# Nanobody mutations at the surface of a DUF433 protein

The binder covers a surface of helices and loops on a DUF433 domain-containing protein from Cyanophyceae. One helix presents glutamates beside tyrosine and leucine side chains, and the neighbouring region carries polar and basic groups. The binder is a 120-residue nanobody, numbered sequentially rather than by an antibody scheme.

Target sequence: MSQAVVNIGSLITTSPDLQSGRPIIAGTGTSVRRIVTLYKQGDSADKIVADKPYLTLAQVHAALAYYYANQQIIDQDLEAEATEYERLASQLS

Starting nanobody: QVQLVESGGGLVQPGGSLRLSCAASGFTFSDYFMTWVRQAPGKGPEWIAVIRPDGLSLRTDSTKGRFTISRDNAKNTLYLQMTSLKPEDTALYYCAKLSFRSPRFFPVYRGPGTQVTVSS

In silico complex, binder last:
Amino acid sequence: MSQAVVNIGSLITTSPDLQSGRPIIAGTGTSVRRIVTLYKQGDSADKIVADKPYLTLAQVHAALAYYYANQQIIDQDLEAEATEYERLASQLS
Amino acid sequence: QVQLVESGGGLVQPGGSLRLSCAASGFTFSDYFMTWVRQAPGKGPEWIAVIRPDGLSLRTDSTKGRFTISRDNAKNTLYLQMTSLKPEDTALYYCAKLSFRSPRFFPVYRGPGTQVTVSS
């Protein structure tokens, strides 16, 4: 009946079938990229969990730690996504 | 299972307004870019609006200022407010979840759509 120690690395996973292989919070559909975007917009980890109550603080912080360990790759992907969104938004308007 | 179900279509006169809704389930709605697409008879699909996951992009595209896309992430619902409707807006309107495969978005998991008919 002891509480198992959580492996922090297991909180983040990849699957080719989910988010095109991008890292997600395990057991959810929430990507590291989404958490990073909210955090960069000024949302604290506490606010992120308040808005997404199916997440824990441990999961949000694991996503942020994963981001800082892989910052260049993830930032490039976020920039490409933002660039394509702006292209579509300009084209559709 | 991913489901998108559109509603709010119907027959309206030119100049009229409609608000379309898209109820989403089976995925984390608040994490995805979403889009409205329309398909008129005899024409290919036309992307008409896109919106960011955070919904702060409510200033996003409309058809020459007549359509406004929005979302309510607490209700898992996407909206399209349509005003000043014209006969050329007659089409099947459907929502879709967007997947980003660098460098492009691709619509995945569309709904069955809701018919909008603009006729005097």

All structures and binding outcomes here are computed, not measured. Each candidate is built on, and compared with, the working design, the best sequence so far.

## CDR1 and CDR3

The sequence containing D31->S and R104->S is predicted to bind far more loosely. Binder D31 hydrogen-bonds to target T30 and forms a salt bridge with target K52, while binder R104 pairs with target E84. The serines remove both charges, a plausible cause, but the candidate cannot be placed reliably and the two effects cannot be separated.

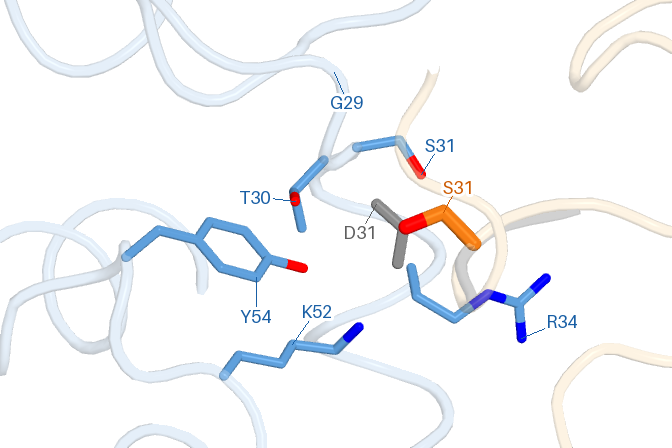
D31->S overlaid on the earlier pose near target T30, R34 and K52, with the old side chain gray, the new one orange and target residues blue. Here and below, any dashes link polar atoms that lie close in one sampled model; the text goes by what most predictions agree on, which may be fewer bonds.

Against the target, F100->M with R101->G makes for a far worse predicted binder. Binder F100 rests against target A80, E81 and E84, and its backbone hydrogen-bonds to target R22, whereas binder R101 only grazes target S20. Losing the ring seems the likelier cause, although no dependable complex emerges.

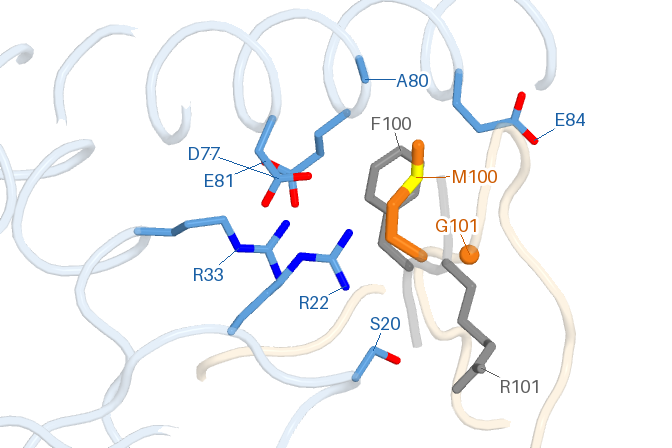
F100->M and R101->G beside target S20, R22, A80, E81 and E84.

For this binder, S57->T with F100->G is expected to hinder binding severely. Binder S57 has no persistent target contact, so suspicion again falls on position 100, where glycine offers no side chain to the helix. The candidate's placement is uncertain.

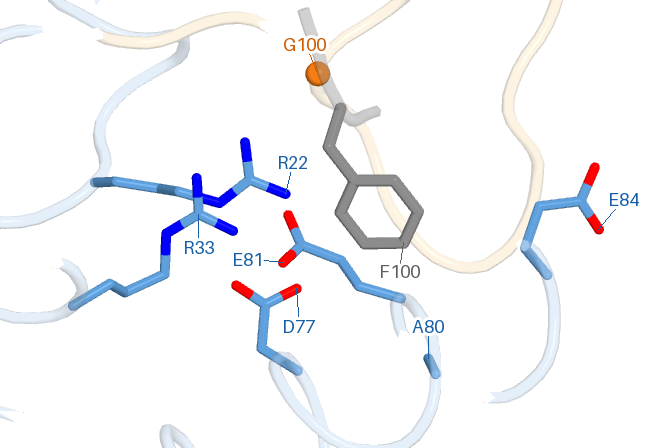
F100->G near target R22, A80, E81 and E84.

The D31->N variant is likely to bind far less avidly than the working design, and it has no reliably modelled pose. Asparagine resembles aspartate in size and can still form hydrogen bonds, but it is neutral. This single mutation suggests that negative charge matters near target R34 and K52.

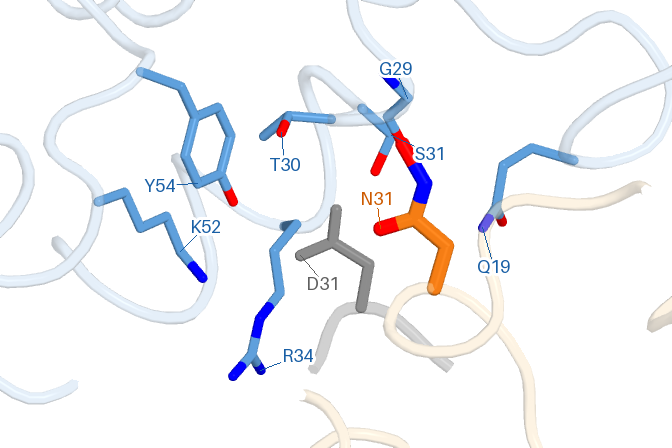
D31->N among target Q19, T30, S31, R34 and K52.

## CDR2 and CDR3 along the C-terminal helix

The sequence containing L58->K and S102->G is predicted to bind more tightly, and both mutations enter the working design. Binder L58 has no lasting contact, whereas K58 hydrogen-bonds through its backbone to target Y85. Glycine at 102 gives up only marginal contacts with target R22 and A80. Binder R104 and F105 both gain contacts with target E84, while binder Y32 leaves target Q19. The loops may settle better against the helix, but neither mutation can be credited alone.

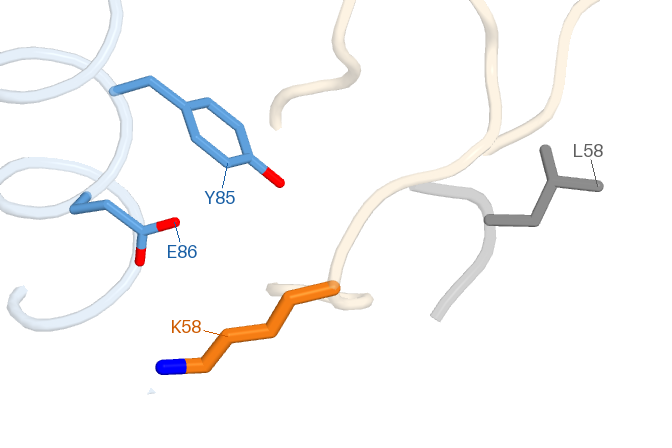
L58->K near target Y85 and E86, with the old binder overlaid on the new pose.

F100->G with R101->G makes for a much worse binder in the prediction. Both glycines form backbone hydrogen bonds to target R22, yet the ring's packing against target A80, E81 and E84 disappears. Those bonds apparently cannot offset the missing side chains or the added loop flexibility.

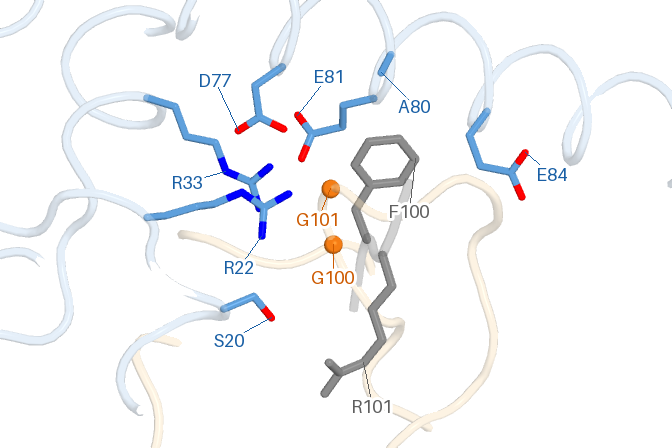
F100->G and R101->G beside target R22, A80, E81 and E84.

T28->S with K58->Y hinders computed binding. Binder T28 lies against target G29, which the smaller serine only brushes. Tyrosine at 58 leans on target Y85 and A89 but lacks the earlier backbone hydrogen bond. Either loss could account for the decline.

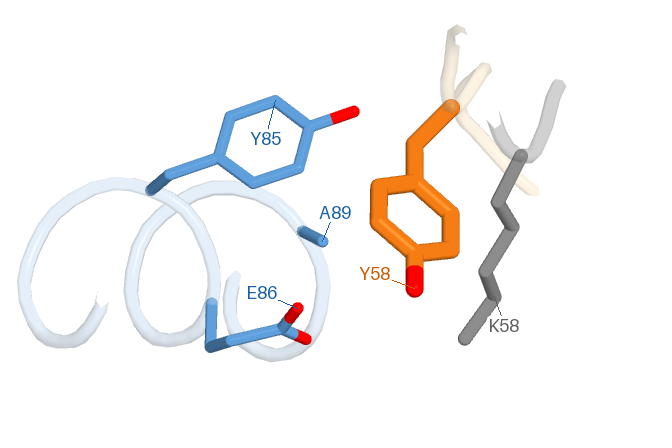
K58->Y near target Y85, E86 and A89, with the old binder overlaid on the new pose.

The F105->N variant is expected to bind far less avidly than the working design. Binder F105 covers target E81, E84 and Y85, and its backbone hydrogen-bonds to that same E84. With asparagine, no trustworthy pose is found. A small polar amide probably cannot replace a ring lying against tyrosine and the methylene groups of glutamates.

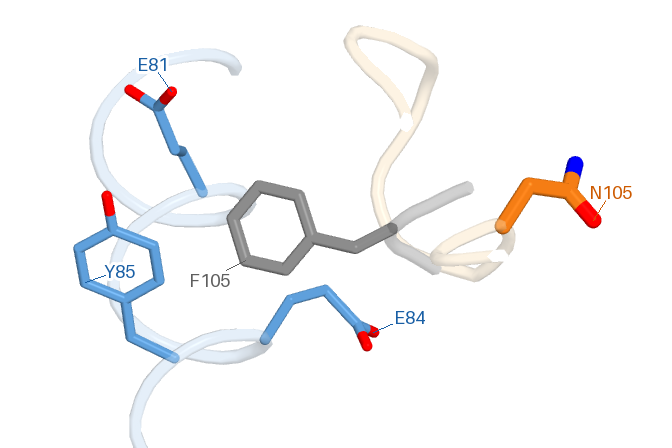
F105->N beside target E81, E84 and Y85.

The sequence containing R52->D and K58->A is predicted to bind far more loosely. Aspartate at 52 contacts target Y85 as arginine does, while position 58 trades its backbone bond to that tyrosine for contact with target A89. Binder F100 loses its bond to target R22, and gains such as a salt bridge from binder D54 to target R34 do not compensate. A more negative CDR2 may suit the acidic helix poorly.

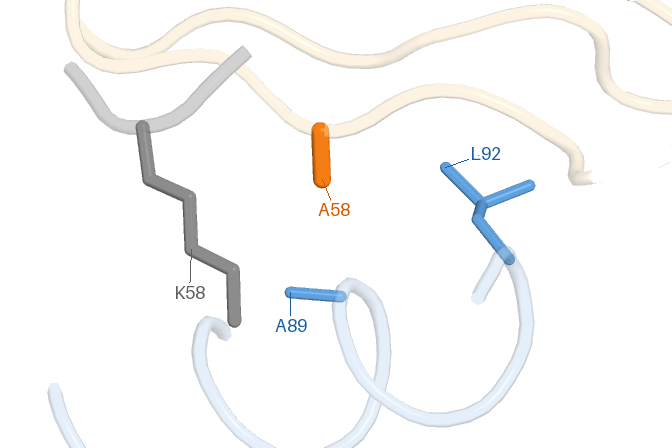
K58->A near target A89 and L92, with the old binder overlaid on the new pose.

Against the target, D54->E with F100->P makes for a better predicted binder, and both mutations are carried forward. Binder D54 hydrogen-bonds to target Q41, whereas the longer glutamate forms a salt bridge with target R34 and lies against target T37 and L38. Proline at 100 contacts target Q19 and S20 in place of the helix. The glutamate's reach may outweigh the lost ring, although this pair alone cannot establish that.

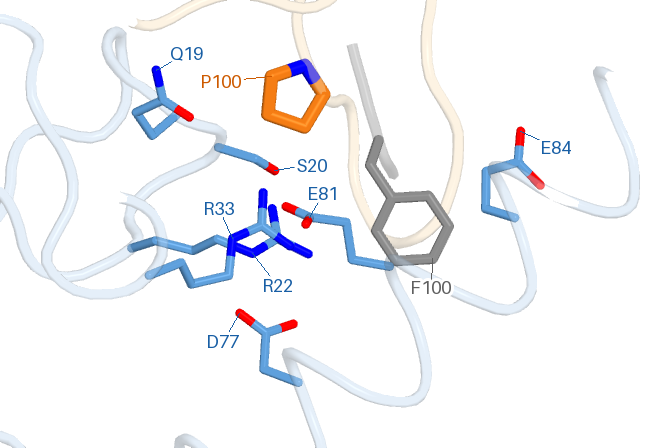
F100->P among target Q19, S20, R22, E81 and E84.

## CDR1 between the helix and the basic patch

For this binder, F33->I is predicted to hinder binding. Binder F33 sits against target E81 and Y85. Isoleucine keeps both partners and adds target E84, but the pose shifts: binder S30 and D31 lose their hydrogen bonds to target K52 and T30, while binder T28 finds target S15 and D17. The flat ring may help hold CDR1 in register.

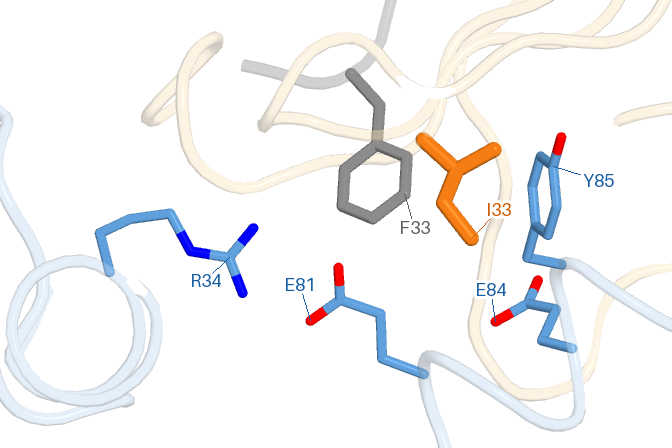
F33->I beside target R34, E81, E84 and Y85.

The S30->V variant is expected to bind far less avidly than the working design. The hydroxyl of binder S30 can accept a hydrogen bond from target K52, whereas valine lacks this group and rests on target Y54. Distant contacts also lapse, including those between binder S62 and target L92, which suggests that the effect spreads across the interface.

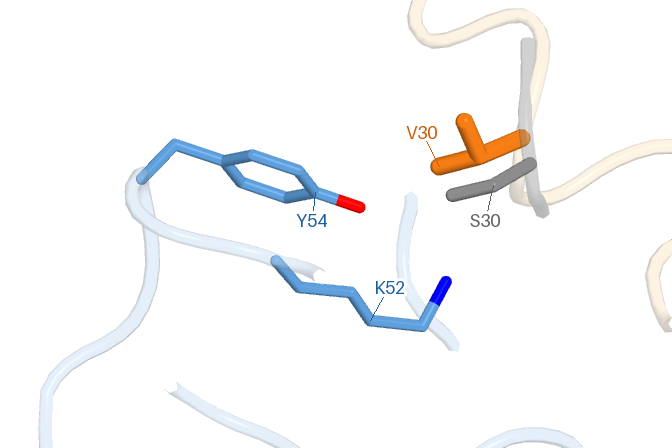
S30->V beside target K52 and Y54.

The sequence containing F33->K binds far more loosely in the prediction. Lysine might seem a natural partner for target E81, but the candidate yields no credible pose. Together with the isoleucine result, this suggests that the site beside target Y85 prefers an aromatic ring to either an aliphatic or a charged chain.

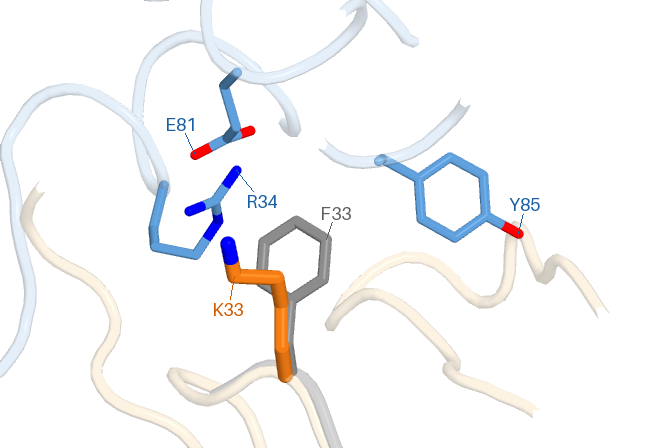
F33->K overlaid on the earlier pose near target R34, E81 and Y85.

## The helix face and its flanking loops

P100->F makes for a better predicted binder and is kept in the working design. Position 100 leaves target Q19 and S20, recovering its packing against target A80, E81 and E84 and its backbone bond to target R22. CDR1 also adjusts, with binder D31 gaining a hydrogen bond to target Q19 and losing its salt bridge to target K52. Because phenylalanine outperforms proline here, the earlier paired gain points to D54->E.

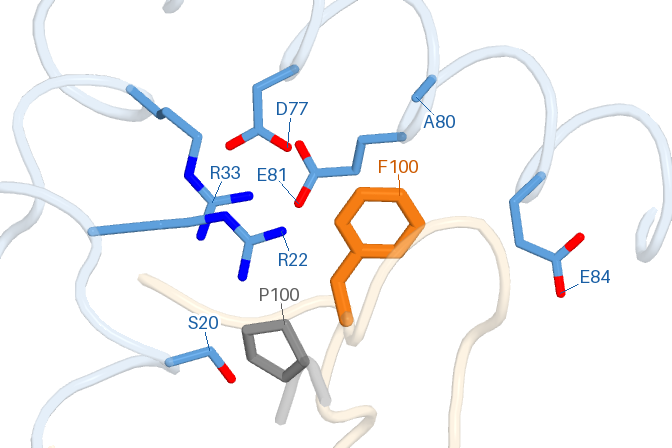
P100->F among target S20, R22, A80, E81 and E84.

For this binder, V50->I is computed to be binding-neutral, so valine stays. Both side chains touch target Y85 and L88. Binder R52 gains a salt bridge to target E86, while binder S62 loses hydrogen bonds to target Y85 and A89. The extra carbon appears tolerated without net benefit.

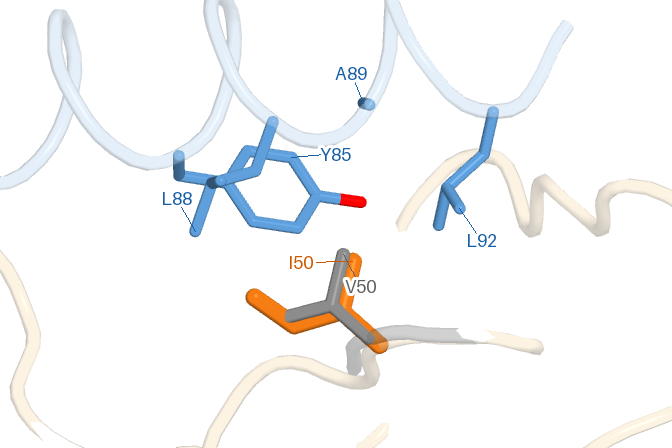
V50->I near target Y85, L88, A89 and L92.

The variant with S30->V and I51->M is predicted to bind far less avidly than the working design. Valine again forfeits the hydrogen bond to target K52, and methionine loses the faint contact of binder I51 with target Y85. Binder D31 regains its salt bridge to target K52 without rescuing the candidate. Given its earlier effect alone, S30->V is probably the main cause.

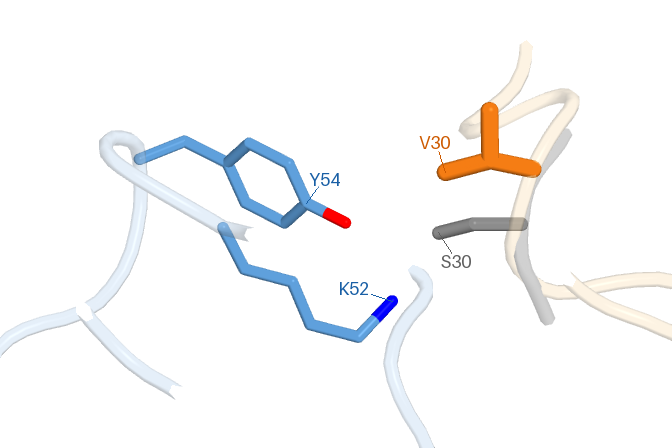
S30->V near target K52 and Y54.

The sequence containing R104->K and F105->L is expected to bind far more loosely. Lysine at 104 loses arginine's salt bridge to target E84 yet remains near the like charge of target R87. Leucine at 105 retains contact with target E84 and reaches target L88, but no longer covers target E81 and Y85. Both mutations are conservative, and either could be costly.

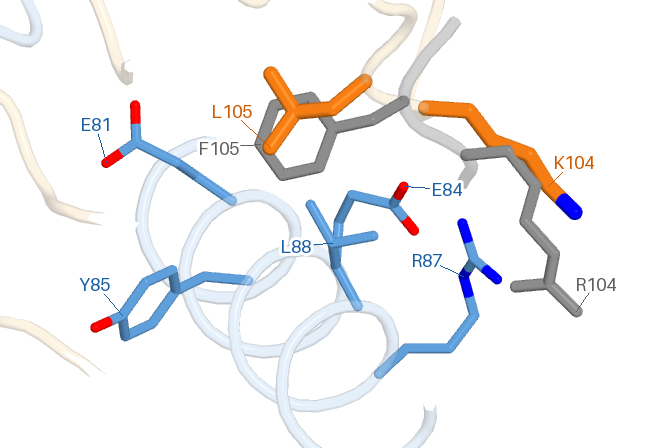
R104->K and F105->L beside target E81, E84, Y85, R87 and L88.

## The whole interface

The best design overall carries D54->E, L58->K and S102->G, retains the starting phenylalanine at position 100, and is predicted to bind far better than the starting nanobody.

Final nanobody: QVQLVESGGGLVQPGGSLRLSCAASGFTFSDYFMTWVRQAPGKGPEWIAVIRPEGLSKRTDSTKGRFTISRDNAKNTLYLQMTSLKPEDTALYYCAKLSFRGPRFFPVYRGPGTQVTVSS

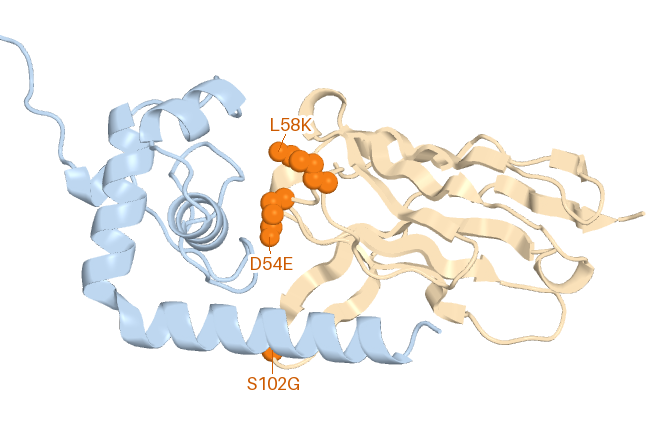
The final complex, with the target pale blue, the binder pale orange and side chains that differ from the start shown as orange spheres.

The predictions favor aromatic coverage of the helix around target E81, E84 and Y85, supplied by binder F33, F100 and F105. Binder R104 adds a salt bridge to target E84, although it is never mutated alone, and binder position 50 accepts valine or isoleucine. Binder K58 and G102 are supported only as a pair.

Toward the basic patch, the predictions favor polar and acidic groups: a serine hydroxyl at binder position 30 for target K52, aspartate at 31 near target R34, and glutamate at 54, which meets target Q41 in the final model. They disfavor replacing any of the three phenylalanines, neutralizing binder D31 or placing valine at position 30. With less certainty, they also disfavor removing the positive charges at binder positions 52 and 58 together.